Target, a YlbF family regulator from Phycisphaerae: MQGIENLLDQARRLGQSIAQNERVQAFFAARDAVHHDPSAQALLKDYMSHVDKLRGLEAGGKPIEVADKHRLGELEQAMAHNDPLKDLMRTQADYVELMTRVNQALEACLGGGEAAA

Starting antibody Fv: VH: DVQLQESGPSLVKPSQTLSLTCSVTGDSVTSDDWSWIRKFPGNRLEYMGYVRDSGSTVYNPSLKSRISITRDTSKNQYYLDLNSVTTEDTATYYCANVGGQYWGQGTLVTVSA VL: DIVLTQSPATLSVTPGNSVSLSCRASQSVRPYLHWYQQKSHESPRLLIKFRKTLESGIPSRFSGSGSGTDFTLSINSVETEDFGMYFCQQTGSSPYTFGGGTKLEIK

The predicted pose of the binder on its target:
């Protein structure tokens, strides 16, 4: 029978391996770049705020207006032309894919998880 | 509107600790990430490290055992401590936000017996 | 550590002419390459962030280009206030590093 401390040691070792992965390092660098750039940070906040507004309308059964769709398109275009945000979007997708695969591997050993993609 | 100013000794003896202060005005020390950068004789710049708005730190590995960056939110200041200095630590020391928009004027610190 | 190699070390130019300064990284820094100017007895001044984005208040005669490992700062029609040191900096990998600098001087 292994103690909880042995499980935590193994979890820390896995975490260290994940932190050294190139995808993870690239994602952390992109996140830091946005954090240190006021214009990128402001644009990201505007985008997230608008997405939250649209999610609220959908959850409340309210229609999304043409002006709301146009605003979303403008924000997406601005983000695509912002180098740190463009890099954040790309590296985040790679990071999420990696972590999905790590989680699936863990679940496979526990007999619970099924690979979805 | 944001201004940074370094202060501290201009002369430090070998083996002592170099301690510098950066005073921040026009913004809160908790609203940005704040760094120390030094310029050696011969125009070589070295990024020493920074403190995040969360309070956690990132240090250049070449200085890891000797460097400490801290802050005092009530005084709106952040600090550099560099232990066990040698003459090779003689440089002009700058405080700056990590994004590079705001810099202090720099302070020359000479390490000499 | 990522090494940034700037060339030439010194560039002599007559005001009114255009110049290009090179910065090469030992490995990719993606878009995380920035340019600073430093005149004698002054602090560094951010000119270009993320390879090509001009910082607020910087004259449009400055421009940046490049990607990955090879980056260029261009100054179109150099003015007398442009003389001084120019440094590139990368923030794509920890620790952040600077290039050795290019001195722009009057011919």
């Amino acid at each position: 029978m292994q103690g909880i401390e042995n499980l935590l040691d193994q979890a820390r070792r896995l975490g260290q391996s994940i932190a050294q992965n190139e995808r993870v390092q690239a994602f952390f660098a992109a996140r830091d770049a946005v954090h240190h750039d006021p214009s990128a940070q402001a644009l990201l906040k505007d985008y997230m705020s608008h997405v939250d507004k649209l999610r609220g309308l959908e959850a409340g059964g309210k229609p999304i207006e043409v002006a709301d769709k146009h605003r979303l398109g403008e924000l997406e275009q601005a983000m695509a032309h912002n180098d740190p945000l463009k890099d954040l979007m790309r590296t985040q997708a790679d990071y999420v894919e990696l972590m999905t695969r790590v989680n699936q591997a863990l679940e496979a050993c526990l007999g619970g998880g099924e690979a979805a993609a | 509107d944001v201004q940074l100013q370094e202060s501290g000794p201009s002369l430090v003896k070998p083996s002592q600790t170099l301690s510098l202060t950066c005073s921040v005005t026009g913004d809160s020390v908790t609203s940005d990430d704040w760094s120390w950068i030094r310029k050696f004789p011969g125009n070589r710049l070295e990024y020493m490290g920074y403190v995040r708005d969360s309070g956690s730190t990132v240090y250049n590995p070449s200085l890891k055992s000797r460097i400490s960056i801290t802050r005092d939110t009530s005084k709106n200041q952040y600090y550099l401590d560099l232990n066990s200095v040698t003459t090779e630590d003689t440089a002009t020391y700058y405080c700056a936000n990590v994004g590079g928009q705001y810099w202090g004027q720099g302070t020359l610190v000479t390490v000499s017996a | 550590d990522i090494v940034l190699t700037q060339s030439p070390a010194t560039l002599s130019v007559t005001p009114g002419n255009s110049v290009s300064l090179s910065c090469r990284a030992s490995q990719s820094v993606r878009p995380y390459l920035h340019w600073y100017q430093q005149k004698s007895h002054e602090s560094p001044r951010l000119l270009i962030k993320f390879r090509k984005t001009l910082e607020s208040g910087i004259p449009s005669r400055f421009s940046g280009s490049g990607s990955g490992t090879d980056f260029t700062l261009s100054i179109n029609s150099v003015e007398t206030e442009d003389f001084g040191m120019y440094f590139c900096q990368q923030t794509g990998s920890s620790p952040y590093t600077f290039g050795g600098g290019t001195k722009l001087e009057i011919k």

The site is mostly helical and draws on two stretches of the target. One runs from Q25 to S39 and includes several alanines, the histidines H35 and H36, and the loop residue D37. The other supplies D83, P84, D87, R90 and T91.

Antibody residues are marked HC for the heavy chain or LC for the light chain, and unmarked residues belong to the target. Numbering is sequential along each chain. Each design is made from, and compared with, the best one so far, called the reference. All structures and binding effects described here are computed, not measured.

What happens with LC Y96->F, which removes a hydroxyl from CDR-L3?

Result: The design is predicted to bind more weakly. LC Y96 only grazes H36, and the phenylalanine variant cannot be placed reliably on the target, so the contacts do not explain the loss.

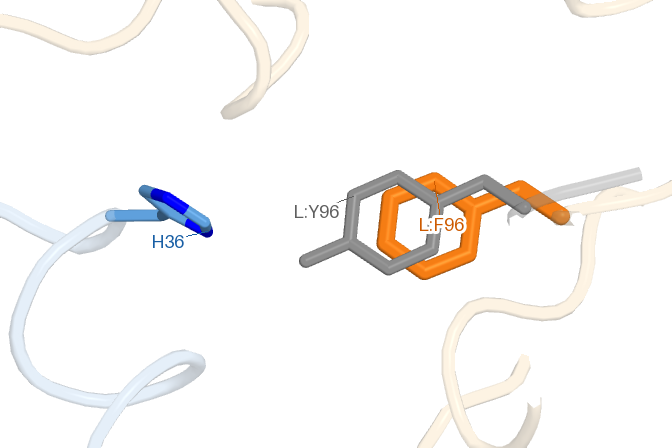
LC Y96->F beside target H36, with the old side chain in gray, the new one in orange and the target in blue. Throughout, dashed lines are the polar contacts of just the one model drawn; some don't hold up in repeat predictions, and the text doesn't count them.

How does LC F50->L, an aromatic to aliphatic substitution in CDR-L2, affect binding?

Result: Predicted affinity is much lower. LC F50 rests against A33, D37 and P84, bridging the two stretches of the site. The variant has no dependable model, but leucine probably cannot cover this surface as a broad, flat ring does.

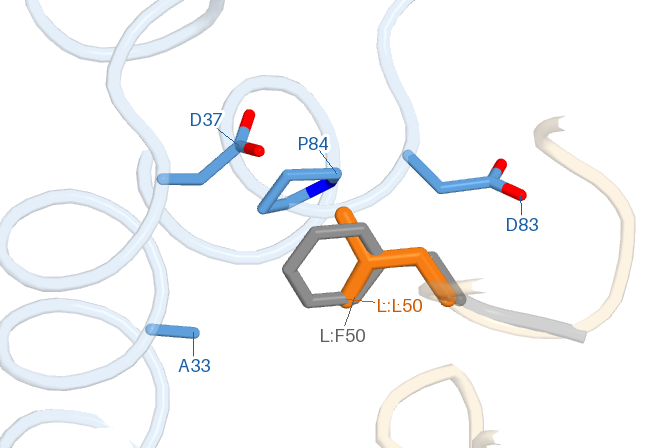
LC F50->L laid onto the reference pose, with target A33, D37, D83 and P84.

What does LC S93->L do in CDR-L3?

Result: It is expected to help, and this design becomes the reference. The serine has no consistent contact with the target, whereas leucine just reaches Q25. A longer nonpolar side chain may cover a little more of the edge of the site, though so light a touch is only a partial explanation.

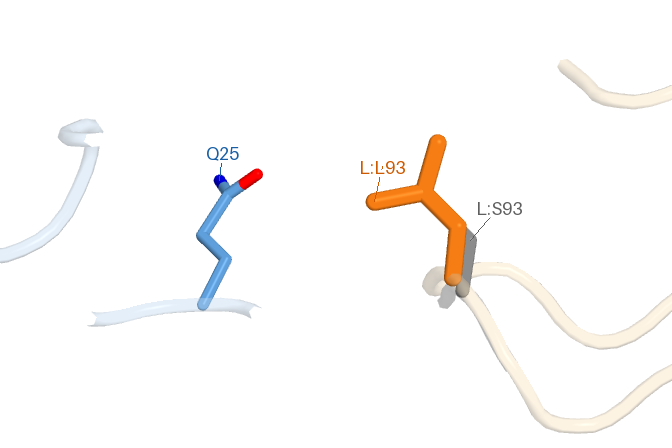
LC S93->L with target Q25.

What follows from HC G99->R, which puts a long, positive side chain in CDR-H3?

Result: The predicted effect is negative. Glycine only brushes H36, while arginine lies against both H36 and P38. The added contact does not account for the loss; the loop may depend on glycine's small size or backbone freedom.

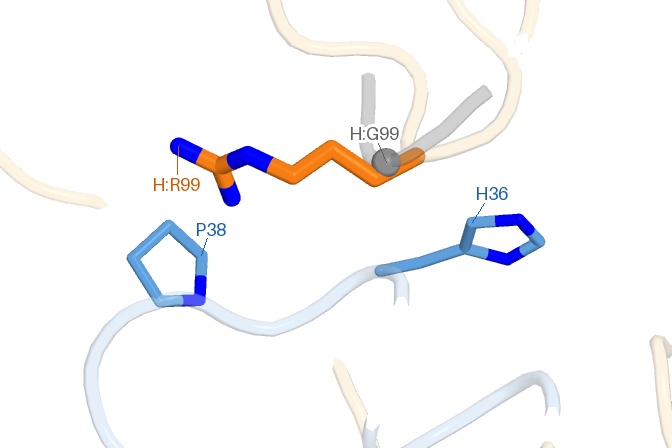
HC G99->R with target H36 and P38.

How does the design fare with LC R51->S in CDR-L2?

Result: It is predicted to bind more weakly. The salt bridge from LC R51 to D83 disappears, and serine finds no lasting partner. LC R30 also loses its hydrogen bond to the A26 backbone and its salt bridge and packing with D87. LC L93 settles against Q25, but this apparently cannot offset the lost pairing with the target's acidic patch.

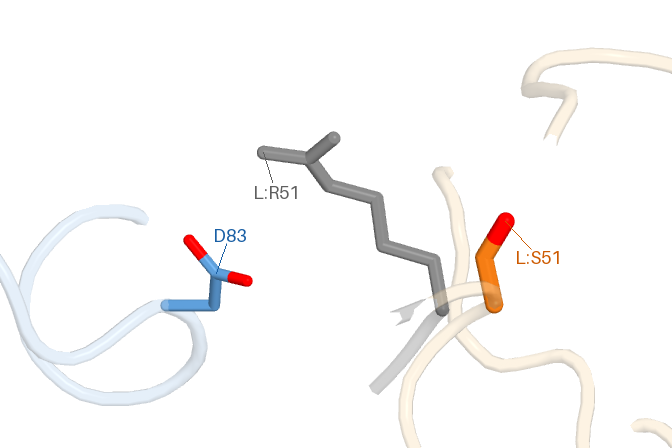
LC R51->S with target D83.

What is the effect of HC G99->Q, which gives CDR-H3 a neutral, polar side chain?

Result: The substitution is expected to hurt. Where glycine hardly meets H36, glutamine packs against it and hydrogen-bonds to its backbone. However, the hydrogen bond from HC D33 to H35 and the salt bridge from framework residue LC K49 to D37 are lost. Making room for a side chain here may disturb the surrounding fit.

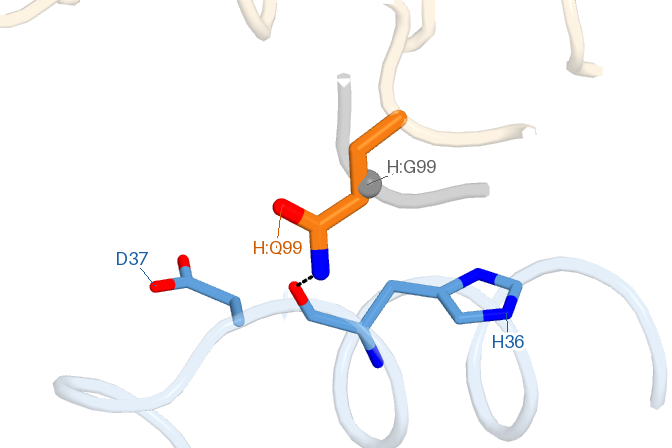
HC G99->Q with target H36 and D37.

Does LC P31->Y in CDR-L1 change binding?

Result: It is predicted to be tolerated, with essentially no change, and is not carried forward. Proline contacts D83, and tyrosine extends that contact to D87. Meanwhile LC R30 stops packing against D87, so gain and loss may cancel.

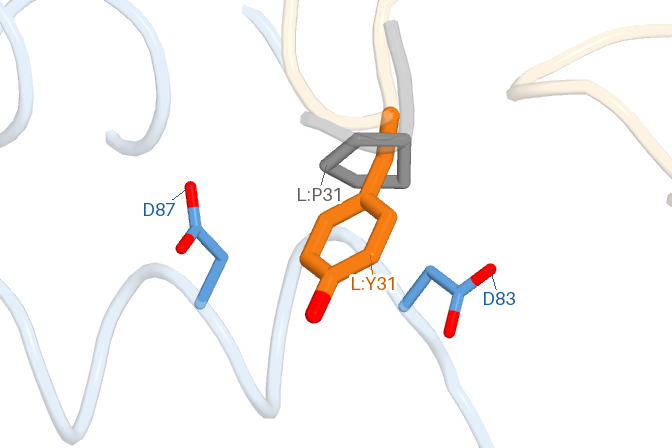
LC P31->Y with target D83 and D87.

What happens when LC L93->E brings a negative charge to CDR-L3?

Result: The design is predicted to bind far more weakly. Leucine lightly touches Q25, and the glutamate variant's position on the target is uncertain. The contacts offer no clear cause, although another carboxylate may be unwelcome at a site already rich in aspartates.

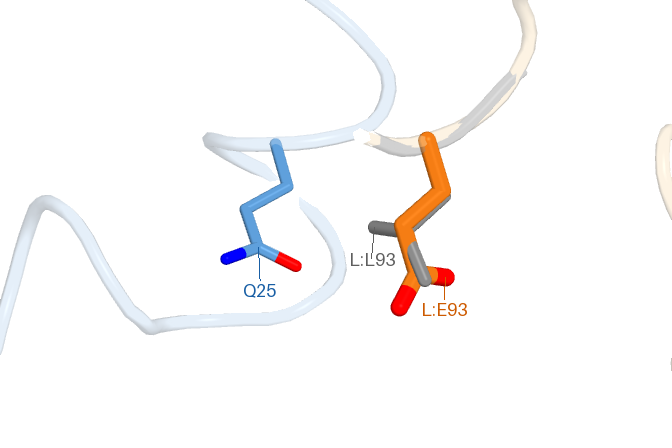
LC L93->E superimposed on the reference pose, with target Q25.

How does LC R51->I, placing a branched nonpolar residue in CDR-L2, turn out?

Result: It is predicted to be severely damaging. No reliable bound arrangement emerges, but isoleucine cannot reproduce arginine's salt bridge to D83. Serine and isoleucine both remove the positive charge, and isoleucine may pay further for putting a greasy group near an acidic surface.

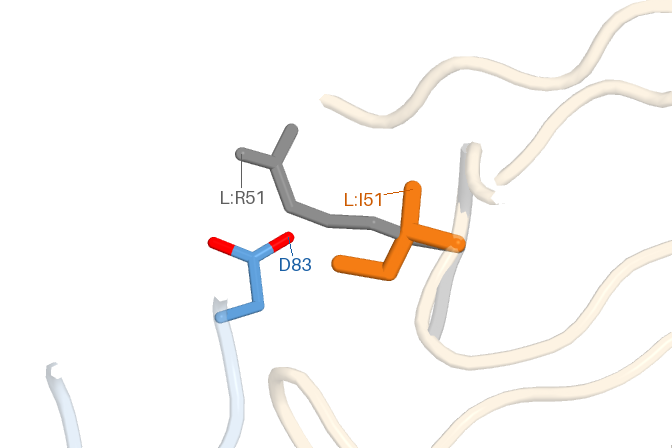
LC R51->I laid onto the reference pose, with target D83.

What does HC G99->P, which constrains the CDR-H3 backbone, do?

Result: Predicted affinity is lower. Glycine sits at the edge of contact with H36, and the proline variant cannot be modelled with confidence. With arginine, glutamine and proline all falling short, a need for a tiny, flexible residue is the simplest inference.

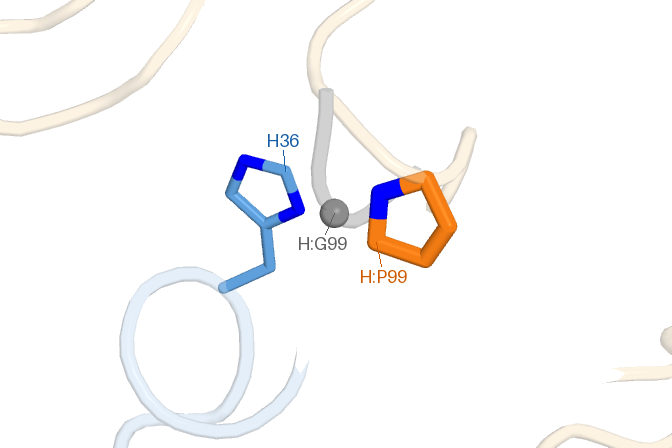
HC G99->P with target H36.

What comes of HC R52->Y in CDR-H2?

Result: The predicted effect is negative. Arginine has no persistent target contact in the reference, whereas tyrosine packs against D32 and hydrogen-bonds to it. These contacts do not explain the outcome. One possibility is that arginine's charge attracts the acidic site even without steady contact.

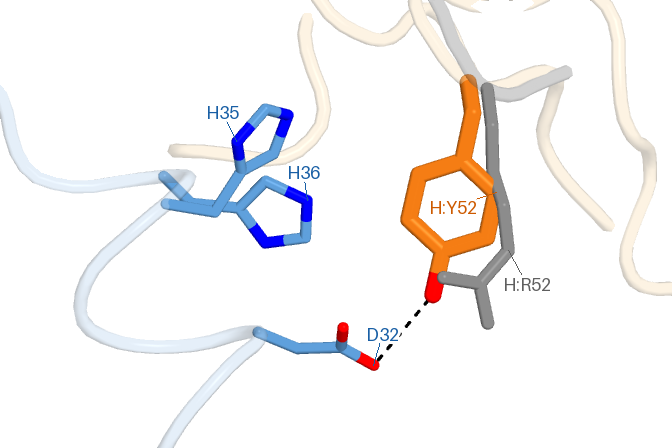
HC R52->Y with target D32, H35 and H36.

How does binding respond to HC D53->W, a large increase in size in CDR-H2?

Result: The design is predicted to bind more weakly. The aspartate hydrogen-bonds to H35. Where the tryptophan variant sits is unclear, but its bulky ring is unlikely to replace a small carboxylate as a partner for histidine.

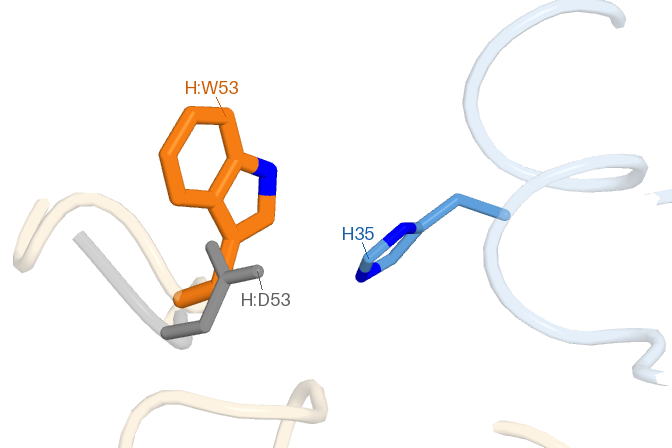
HC D53->W with target H35.

What is the outcome of LC P31->F in CDR-L1?

Result: The design is predicted to bind more tightly and becomes the reference, carrying LC F31 along with LC L93. Proline meets only D83, while phenylalanine spreads across D83, P84 and D87. Elsewhere, HC Q101 gains packing with P38 and LC L93 with Q25, while LC R30 loses its packing with D87 and LC R51 its salt bridge to D83.

Tyrosine at this position brings no predicted gain, so an aromatic ring alone is not enough. Lacking the hydroxyl may let phenylalanine settle onto the nonpolar ring of P84, a contact tyrosine does not make.

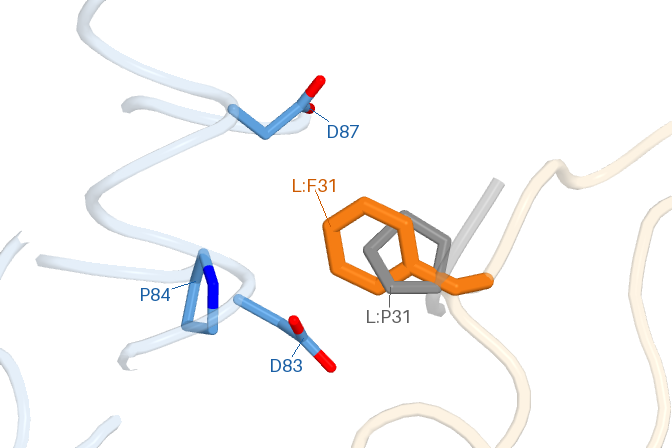
LC P31->F with target D83, P84 and D87.

What happens when HC V98->A shortens a side chain in CDR-H3?

Result: The substitution is predicted to be advantageous and joins LC F31 and LC L93 in the reference. Alanine keeps the contact that valine makes with H36, and HC Q101 gains a hydrogen bond to the H36 backbone. Less bulk plausibly lets the loop fit more closely around this histidine.

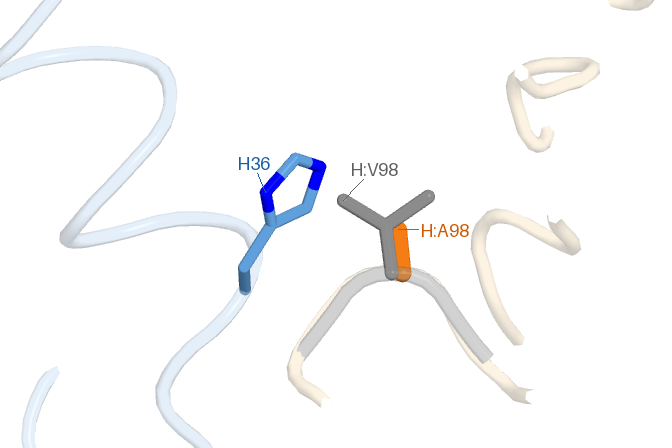
HC V98->A with target H36.

How does LC Y32->E, exchanging a ring for an acid in CDR-L1, affect the design?

Result: The predicted effect is strongly negative. Tyrosine lies across A29, A30, A33 and D87 and hydrogen-bonds to D87. Glutamate still touches D87 but loses that bond, leaves the alanines and brings like charges together, which probably explains much of the drop.

Packing of HC Q101 with P38 and the hydrogen bond from LC R30 to the A26 backbone also go. A new hydrogen bond from HC Y50 to D32 and a restored salt bridge from LC R51 to D83 do not compensate.

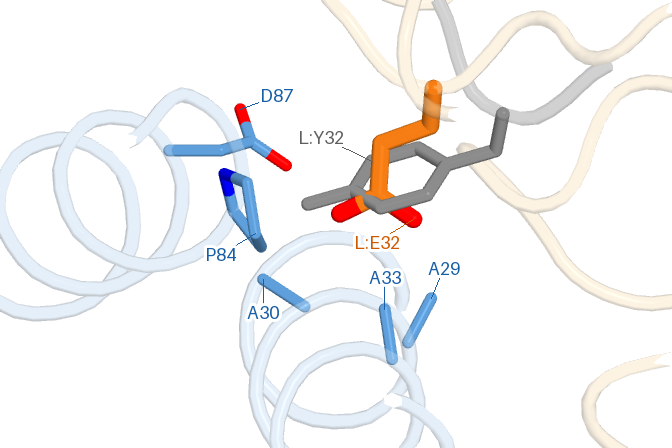
LC Y32->E with target A29, A30, A33, P84 and D87.

What does HC D53->L, a nonpolar replacement of similar shape in CDR-H2, do?

Result: It is expected to hurt. Leucine rests against H35 but cannot hydrogen-bond to it as aspartate does. HC Y50 gains a hydrogen bond to D32, while LC R30 loses its bond to the A26 backbone. Together with the tryptophan design, this suggests that H35 favors a polar partner over simple packing.

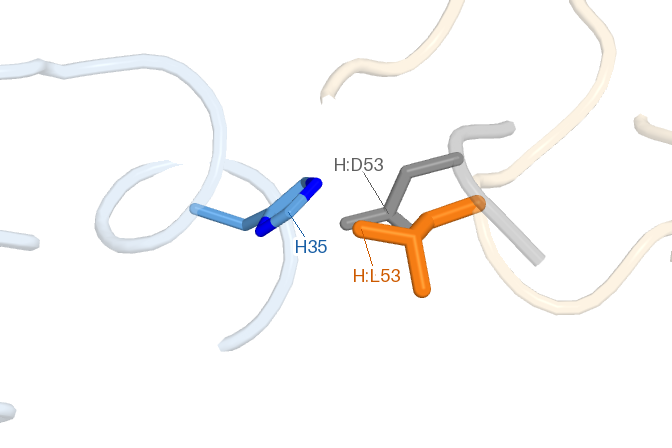
HC D53->L with target H35.

What follows when LC R30->Q removes a charge from CDR-L1?

Result: Predicted affinity is lower. Arginine packs against A26, hydrogen-bonds to its backbone and forms a salt bridge with D87, despite lying near the positive R90. Glutamine only skims D87 and R90, and LC Y32 loses its packing with A29 and A30. HC Y50 gains a hydrogen bond to D32 and LC R51 regains its bridge to D83, but arginine's anchoring seems to outweigh both these gains and any relief from repulsion.

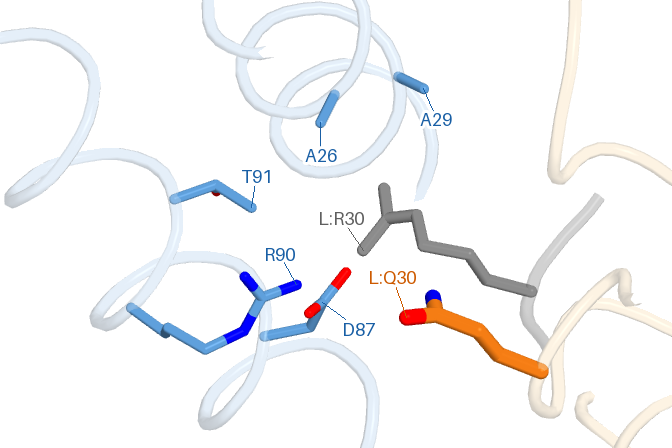
LC R30->Q with target A26, A29, D87, R90 and T91.

How does the design fare with HC D33->T in CDR-H1?

Result: It is predicted to bind much more weakly. Aspartate hydrogen-bonds to H35 and H36 and packs against H36. Threonine keeps only the packing, and HC Q101 loses its hydrogen bond to the H36 backbone. A hydroxyl apparently cannot stand in for a carboxylate that engages both histidines.

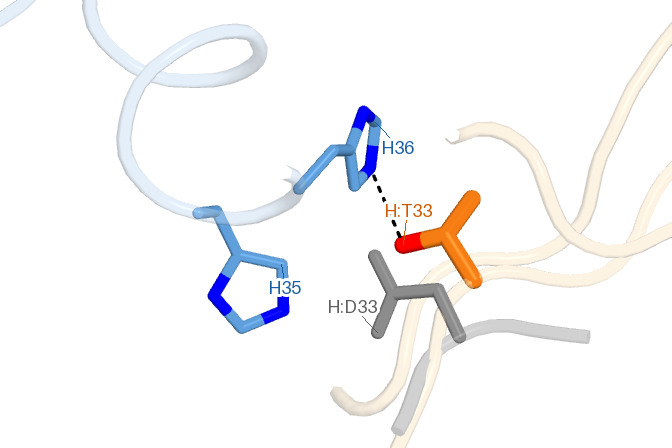
HC D33->T with target H35 and H36.

The best design overall is HC V98->A / LC P31->F / LC S93->L. It is predicted to bind far more tightly than the starting antibody, and its interface is modelled with moderate confidence.

Its sequence: VH: DVQLQESGPSLVKPSQTLSLTCSVTGDSVTSDDWSWIRKFPGNRLEYMGYVRDSGSTVYNPSLKSRISITRDTSKNQYYLDLNSVTTEDTATYYCANAGGQYWGQGTLVTVSA VL: DIVLTQSPATLSVTPGNSVSLSCRASQSVRFYLHWYQQKSHESPRLLIKFRKTLESGIPSRFSGSGSGTDFTLSINSVETEDFGMYFCQQTGLSPYTFGGGTKLEIK

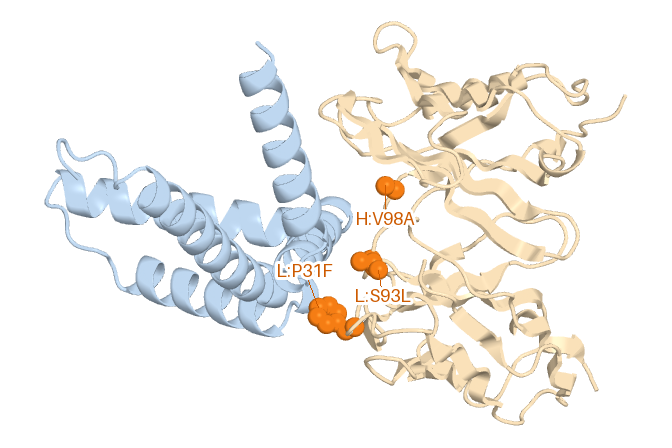
The whole final complex, with the target in pale blue, the antibody in pale orange and the side chains of HC V98->A / LC P31->F / LC S93->L as orange spheres.

Around H35 and H36, the predictions favor short hydrogen-bonding partners and little bulk. HC D33 and HC D53 supply the carboxylates, while small residues at HC A98 and HC G99 appear to let CDR-H3 fit closely, with HC Q101 reaching H36 and P38.

Across the target's alanines and P84, they favor aromatic rings: LC Y32, which also hydrogen-bonds to D87, LC F50, and LC F31 in preference to tyrosine. Beside Q25, the nonpolar LC L93 is preferred to serine or glutamate. The target's aspartates are best matched by positive side chains, with LC R30 pairing with D87, LC K49 with D37 and, in the final model, HC R52 with D32. LC R51 is also favored over the replacements tried, although its bridge to D83 is absent from the final model.

The predictions argue against placing acids at LC 32 or LC 93, removing these arginines, trading the LC F50 ring for leucine, replacing HC G99, or giving up hydrogen bonds to the histidines. Extra contact alone is a poor guide, since several designs gain contacts at the substituted position and are still predicted to bind more weakly.